A tryptophan, carried on a loop beside strands rich in methionine and phenylalanine, marks the binding site on this DUF6265 family protein from Algimonas. All structures and binding effects described here are computed, and experiments would be needed to confirm them.

Target sequence: MLRFLLLGLSLSSLAGTALAQDVDWRNITPRLEGCWHGTGMGGVVSECWLVADNGRADGMFLMRQKDAPTFAEIITIDAFDDGVEMRLKHVNADMTGWEEKDKYTRFRFLSAEADRLNFKGLSLIFVGDDRLETELMMTFGDGEPRMVPFSFTRTATVNPPAAPPEKEAD

Starting 68-residue minibinder: MSNFEFLSGVLQEFIEGMKDSGSEYDDAIELLKKMDEKELQKLIIRIMNHEEPIDASDLLDIMKEVMK

The binder's first helix lies across target Met41, Met138 and Phe140. Its third helix covers target Trp98 and Thr105, and the following loop runs alongside target Thr139 and Gly141. Each trial alters the parent sequence, meaning the best design so far.

When Phe14→Leu/Met18→Arg is put into the binder, predicted affinity for the target falls. Both original residues project from the first helix onto target Phe140, and Phe14 also meets target Met138. The variant cannot be placed reliably. Shrinking one side chain and charging the other probably suits this nonpolar patch poorly, though their effects cannot be separated.

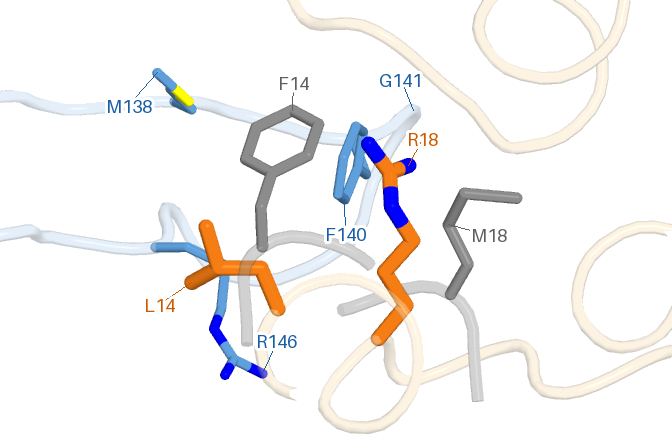
Phe14→Leu/Met18→Arg laid onto the parent's pose near target Met138, Phe140, Gly141 and Arg146, with old side chains gray, new ones orange and target residues blue. The close-ups each come from a single predicted structure, whose polar contacts are dashed; the text goes by what most predictions agree on, which may be fewer bonds.

Computed against the parent sequence, Asn3→Gln/Met48→Arg is strongly negative for binding. Binder Asn3 rests on target Thr70, while Met48, in the third helix, sits against target His90, Thr105 and Phe107. No dependable pose emerges. The cost of burying arginine's charge is a plausible cause, although Gln3 may contribute.

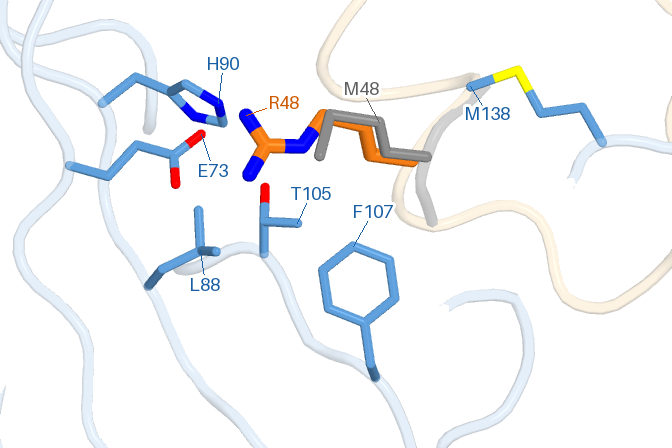
Met48→Arg laid onto the parent's pose among target Glu73, Leu88, His90, Thr105, Phe107 and Met138.

By the model's reckoning, the Glu13→Ser/Ile45→Arg variant is a weaker binder than the parent sequence. Originally, binder Glu13 makes a backbone hydrogen bond to target Arg146, and Ile45 lies against target Trp98 and Glu99. The variant docks differently: Ser13 grazes target Thr105, Phe107 and Leu136, and Arg45 finds no lasting partner. Losing nonpolar cover on the tryptophan may help unseat the binder.

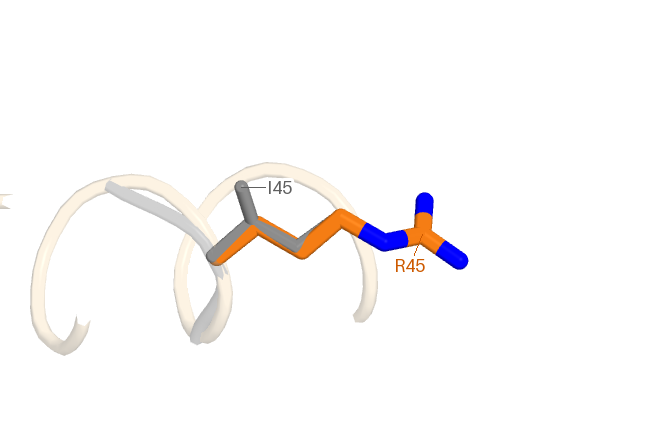
Ile45→Arg, with the parent binder laid onto the variant's pose.

With Glu13→Asp/Asp55→Thr in the binder, predicted affinity holds about level. Asp13 keeps the bond to target Arg146, as is reasonable for an interaction made through the backbone. Loop position 55 loses a faint contact with target Gly141, and binder Phe6 gains one with target Phe71. The starting design remains the parent sequence.

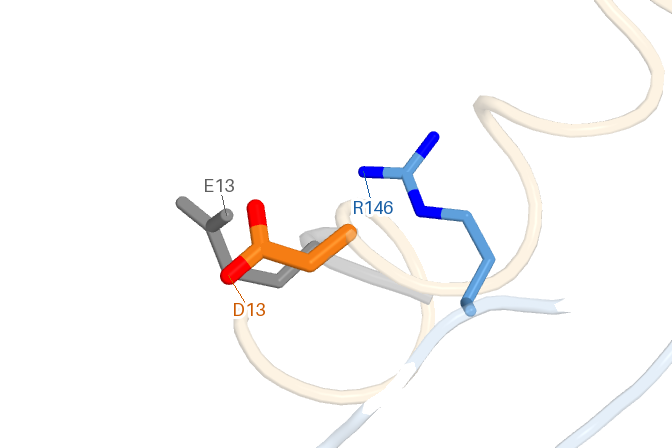
Glu13→Asp beside target Arg146.

Computed against the parent sequence, Ser8→Phe/Ile45→Val/Ile47→Met is positive for binding. In the third helix, Val45 preserves the packing against target Trp98 and Glu99, while Met47 keeps target Met138 and also reaches Phe140. Position 8 has no consistent target contact before or after. Binder Phe14 now meets target Arg146, and Asn49 trades a hydrogen bond with target Thr105 for one with the Tyr104 backbone. Methionine's longer, flexible chain may explain the gain, but it is not tested alone. All three changes are carried forward.

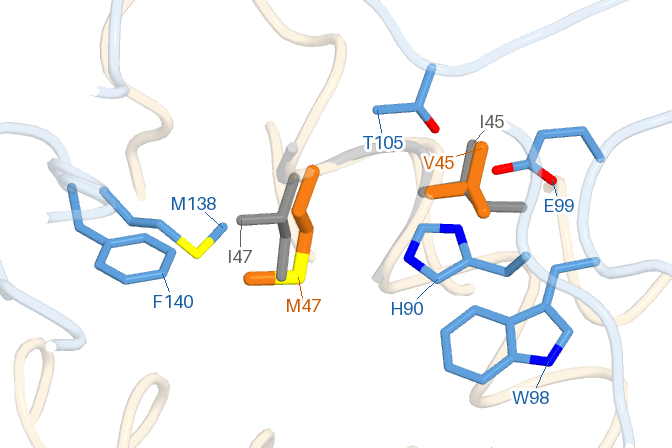
Ile45→Val/Ile47→Met with target His90, Trp98, Glu99, Thr105, Met138 and Phe140.

The model rates the Glu13→Ala/Met47→Leu/Glu51→Asp variant a much weaker binder than the parent sequence. Ala13 retains the backbone bond to target Arg146 but cannot form the salt bridge that Glu13 makes in this parent. Leu47 touches target Phe140 but not Met138, while Asp51 still pairs with target Arg106 and Arg108 and adds a backbone bond to Lys120. Binder Asn3, Met48 and Ile54 lose contacts with target Thr70, His90 and Thr139, respectively, suggesting a widespread loosening.

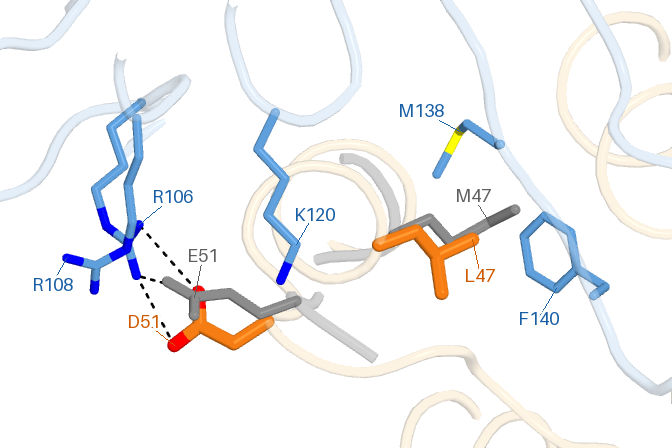
Met47→Leu/Glu51→Asp with target Arg106, Arg108, Lys120, Met138 and Phe140.

When Glu13→Asp/Asn49→Arg/Glu51→Met is introduced, predicted affinity falls sharply, and the pose becomes uncertain. In the parent, Asn49 hydrogen-bonds to the backbone of target Tyr104 and Arg106, and loop residue Glu51 pairs with target Arg106 and Arg108. Removing that acid while adding a positive charge nearby probably turns attraction into repulsion.

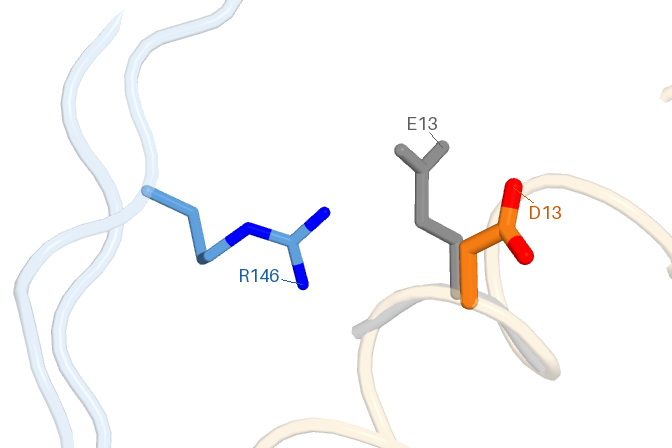
Glu13→Asp laid onto the parent's pose next to target Arg146.

Relative to the parent sequence, the computed effect of Asn3→Pro/Leu7→Met/Glu13→Asp is negative for binding. Pro3 contacts target Met63, Thr70 and Phe71 but lacks asparagine's hydrogen bond to the Thr70 backbone. Position 7 moves from target Trp98 to Met41 and Met138, and Asp13 only brushes target Arg146. As the pose shifts, binder Phe6, Val10 and Phe14 part from target Met63, Met41 and Met138, respectively. The new contacts apparently do not compensate for a displaced first helix.

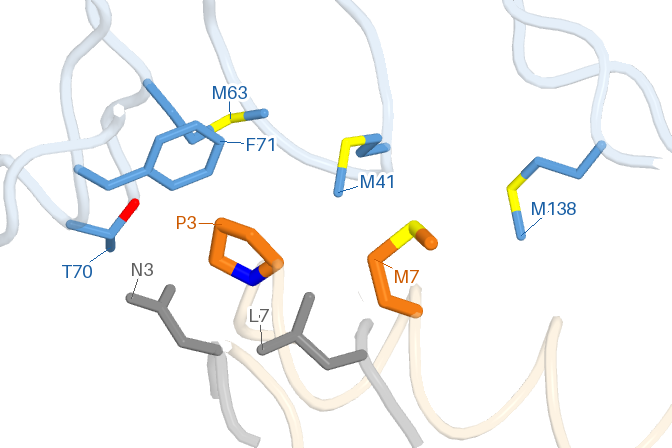
Asn3→Pro/Leu7→Met near target Met41, Met63, Thr70, Phe71 and Met138, with the parent binder laid onto the variant's pose.

Putting Gln41→Met/Ile54→Glu into the binder greatly lowers predicted affinity. Binder Gln41 lies on target Trp98 and hydrogen-bonds to Asn92. Binder Ile54 leans on target Phe140 while pairing, backbone to backbone, with Thr139 and Gly141. The variant has no trustworthy pose; either removing the amide or placing a carboxylate against the phenyl ring could be responsible.

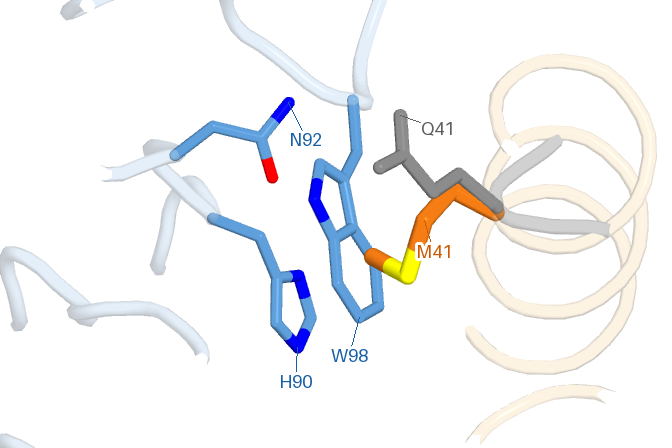
Gln41→Met laid onto the parent's pose near target His90, Asn92 and Trp98.

Computed against the parent sequence, Asn3→Gln/Phe14→Met/Ile54→Tyr is strongly unfavorable for binding. The changes replace the asparagine bonded to target Thr70, the ring lying against target Met138, Phe140, Arg146 and Val148, and the loop's isoleucine on target Phe140. Without a reliable pose the cause is unresolved, but side-chain shape may matter here as well as polarity.

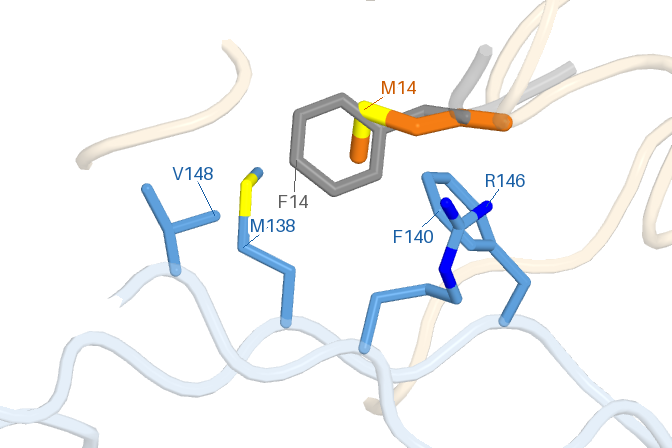
Phe14→Met laid onto the parent's pose among target Met138, Phe140, Arg146 and Val148.

By the model's reckoning, the Glu51→Val/Pro53→Gln variant binds far more weakly than the parent sequence, and its placement is uncertain. Valine cannot reproduce the salt bridges from Glu51 to target Arg106 and Arg108. Glutamine replaces a proline that rests on target Thr139 and probably stiffens the binder's loop. Either loss could contribute.

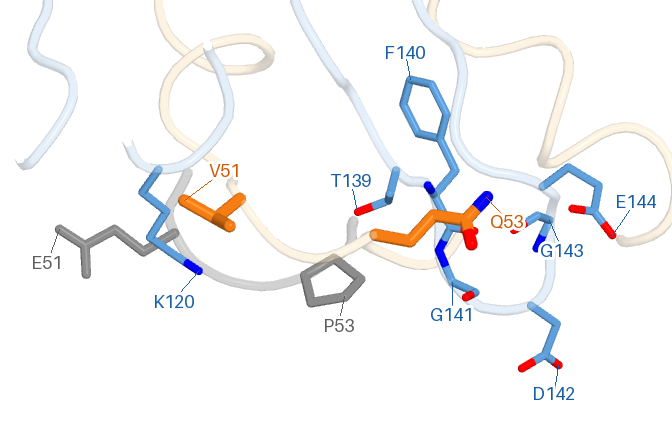
Glu51→Val/Pro53→Gln laid onto the parent's pose beside target Lys120 and the stretch from Thr139 to Glu144.

When Met48→Leu/Glu52→Gly is put into the binder, predicted affinity rises. Leu48 stays against target Thr105 and Leu136 but gives up His90 and Phe107. Gly52 lightly touches target Lys120 and Thr139, whereas glutamate had no stable partner. Binder Asn49 switches its bond from target Tyr104 back to Thr105, and Phe14 leaves target Arg146. These contacts do not readily explain the gain, which might reflect leucine's lower flexibility or glycine easing the loop's turn. Both changes are kept.

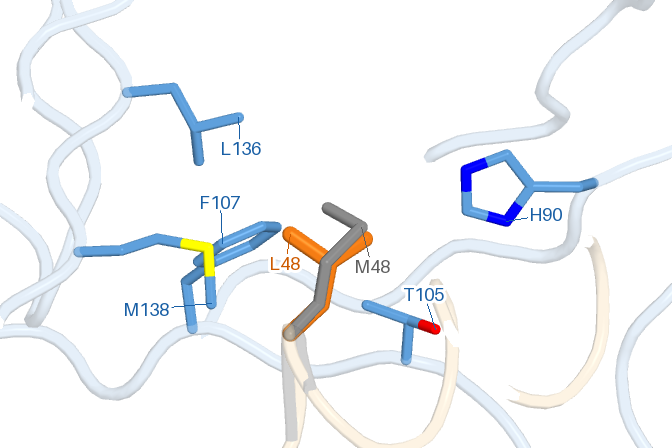
Met48→Leu with target His90, Thr105, Phe107, Leu136 and Met138.

Against the parent sequence, the computed outcome of Gly17→Val/Ile44→Tyr is strongly negative for binding. Gly17, in the first helix, just grazes target Phe140 and Arg146, and Ile44, in the third, lies on target Trp98. Both replacements add bulk at the interface, but no credible pose shows which is poorly accommodated.

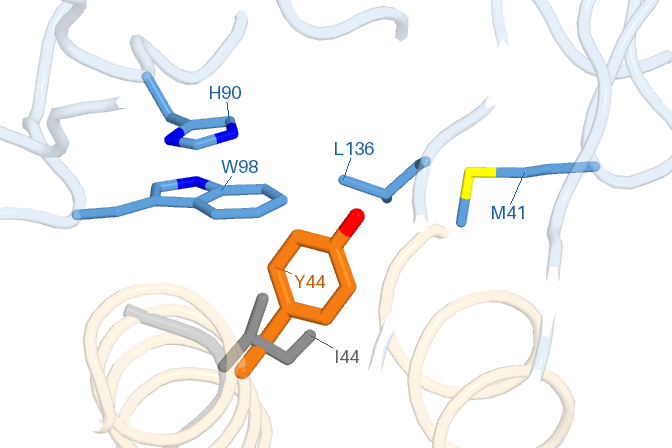
Ile44→Tyr near target Met41, His90, Trp98 and Leu136.

The model judges the Gly17→Val/Met18→Phe variant a much weaker binder than the parent sequence. Val17 now presses against target Phe140 and Arg146, and Phe18 keeps methionine's contact with Phe140, so the local contacts suggest no penalty. Farther away, binder Glu51 loses its salt bridge to target Arg106. Added bulk may disturb how the binder sits.

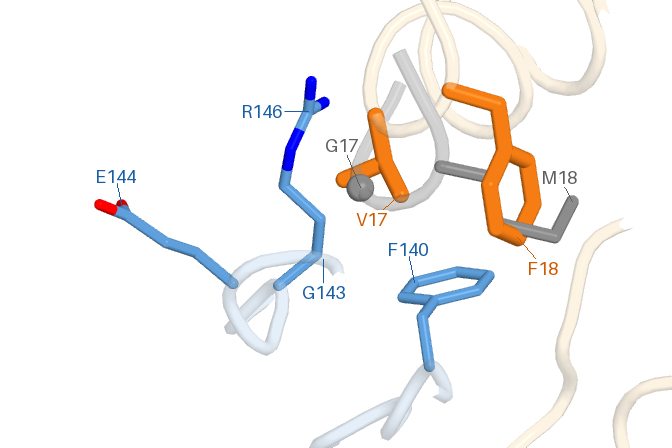
Gly17→Val/Met18→Phe with target Phe140, Gly143, Glu144 and Arg146.

With Asp27→Lys/Ile44→Tyr in the binder, predicted affinity rises. Tyr44 keeps the contact with target Trp98 and extends to Leu136, while position 27, in the second helix, still has no steady target partner. Binder Met1 settles on target Met41 and Gly42, and Asn3 bonds to the backbone of target Thr70, although Asn49 and Pro53 release target Thr105 and Thr139. The aromatic ring's wider reach is a likely benefit, but an effect of the charge reversal cannot be excluded. Both changes are carried forward, and the earlier loss with Tyr44 now points toward Val17.

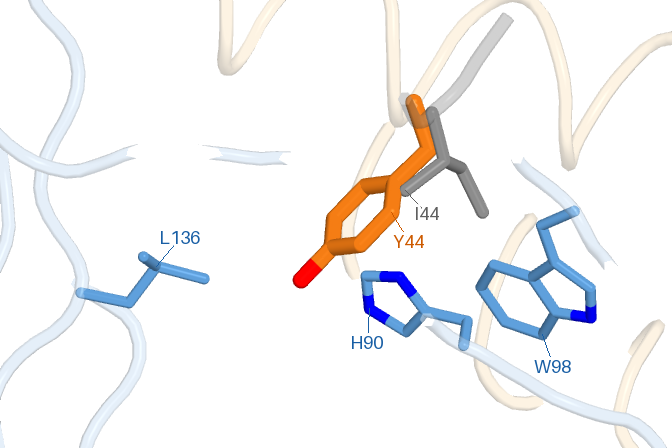
Ile44→Tyr with target His90, Trp98 and Leu136.

Computed against the parent sequence, Glu13→Asp/Asp55→Thr/Glu65→Asp is negative for binding. Asp13 keeps both the backbone bond and the salt bridge to target Arg146 but no longer reaches Val148. Position 55 still skims target Gly141, and position 65, in the fourth helix, stays off the interface. Binder Leu48 and Pro53 gain target Met138 and Thr139, while Met1 loses its packing and Asn3 a bond to target Thr70. Since the first two changes were neutral earlier, the cost may depend on this parent or on Asp65.

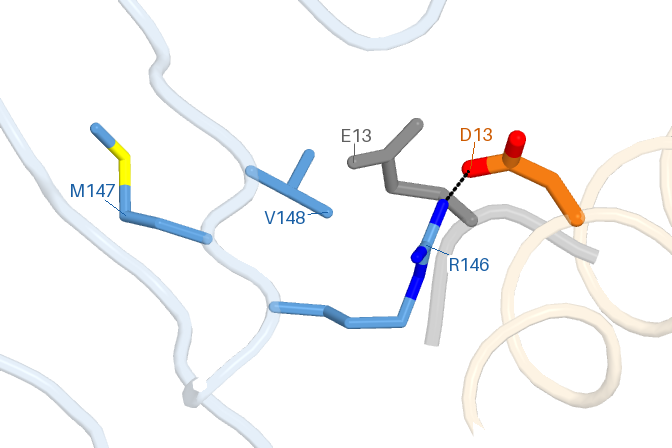
Glu13→Asp beside target Arg146, Met147 and Val148.

By the model's reckoning, the Gly17→Val/Ala56→Ile variant is a weaker binder than the parent sequence. Val17 lies against target Phe140, replacing glycine's light contacts with Gly143, Glu144 and Arg146; neither residue at position 56 engages the target consistently. Binder Tyr44 and Asn49 gain target Met41 and Thr105, but Met1 again loses its packing and Asn3 a bond to target Thr70. Every variant containing Val17 fares worse, suggesting that a branched side chain fits poorly there, although it is never tested alone.

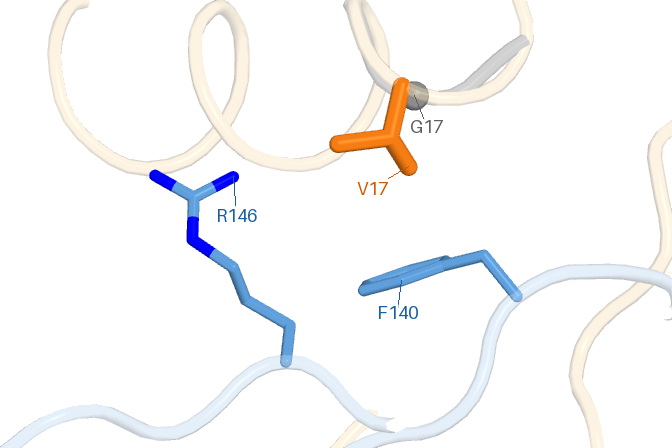
Gly17→Val near target Phe140 and Arg146, with the parent binder laid onto the variant's pose.

The best design carries Ser8→Phe/Asp27→Lys/Ile44→Tyr/Ile45→Val/Ile47→Met/Met48→Leu/Glu52→Gly. It is predicted to bind far better than the starting design, with a confidently modelled interface.

Final sequence: MSNFEFLFGVLQEFIEGMKDSGSEYDKAIELLKKMDEKELQKLYVRMLNHEGPIDASDLLDIMKEVMK

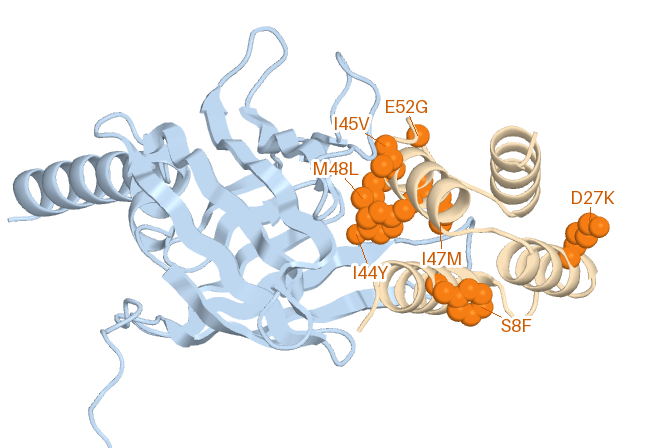
The whole final complex, with the target pale blue, the binder pale orange and side chains that differ from the start as orange spheres.

The predictions favor a largely nonpolar face on the binder's third helix, which every improvement alters. Tyr44 and the compact Val45 cover target Trp98, the flexible Met47 spans target Met138 and Phe140, and Leu48 fits against target Thr105, Phe107 and Leu136. In the first helix they favor an aromatic Phe14 over target Met138 and Val148, with nonpolar Phe6 and Val10 on target Met41 and Leu7 on target Trp98. Binder Met18, Ile54 and Leu59 gather around target Phe140.

Around this core, the preferred design has amides at binder positions 3, 41 and 49, hydrogen-bonding to target Thr70, Asn92 and the backbone of Tyr104 and Arg106. Binder Glu13 pairs with target Arg146, and a loop containing Gly52 bonds through the Ile54 backbone to target Gly141. Glu51 also appears worth keeping: every variant replacing it fares much worse, although its salt bridges are not among the final contacts.

The predictions disfavor variants that put charge at binder positions 18, 45, 48 or 54, remove the ring at 14, place valine at 17, or bring arginine to 49 near the target's own arginines. Because every trial combines changes, these preferences for individual positions remain inferences.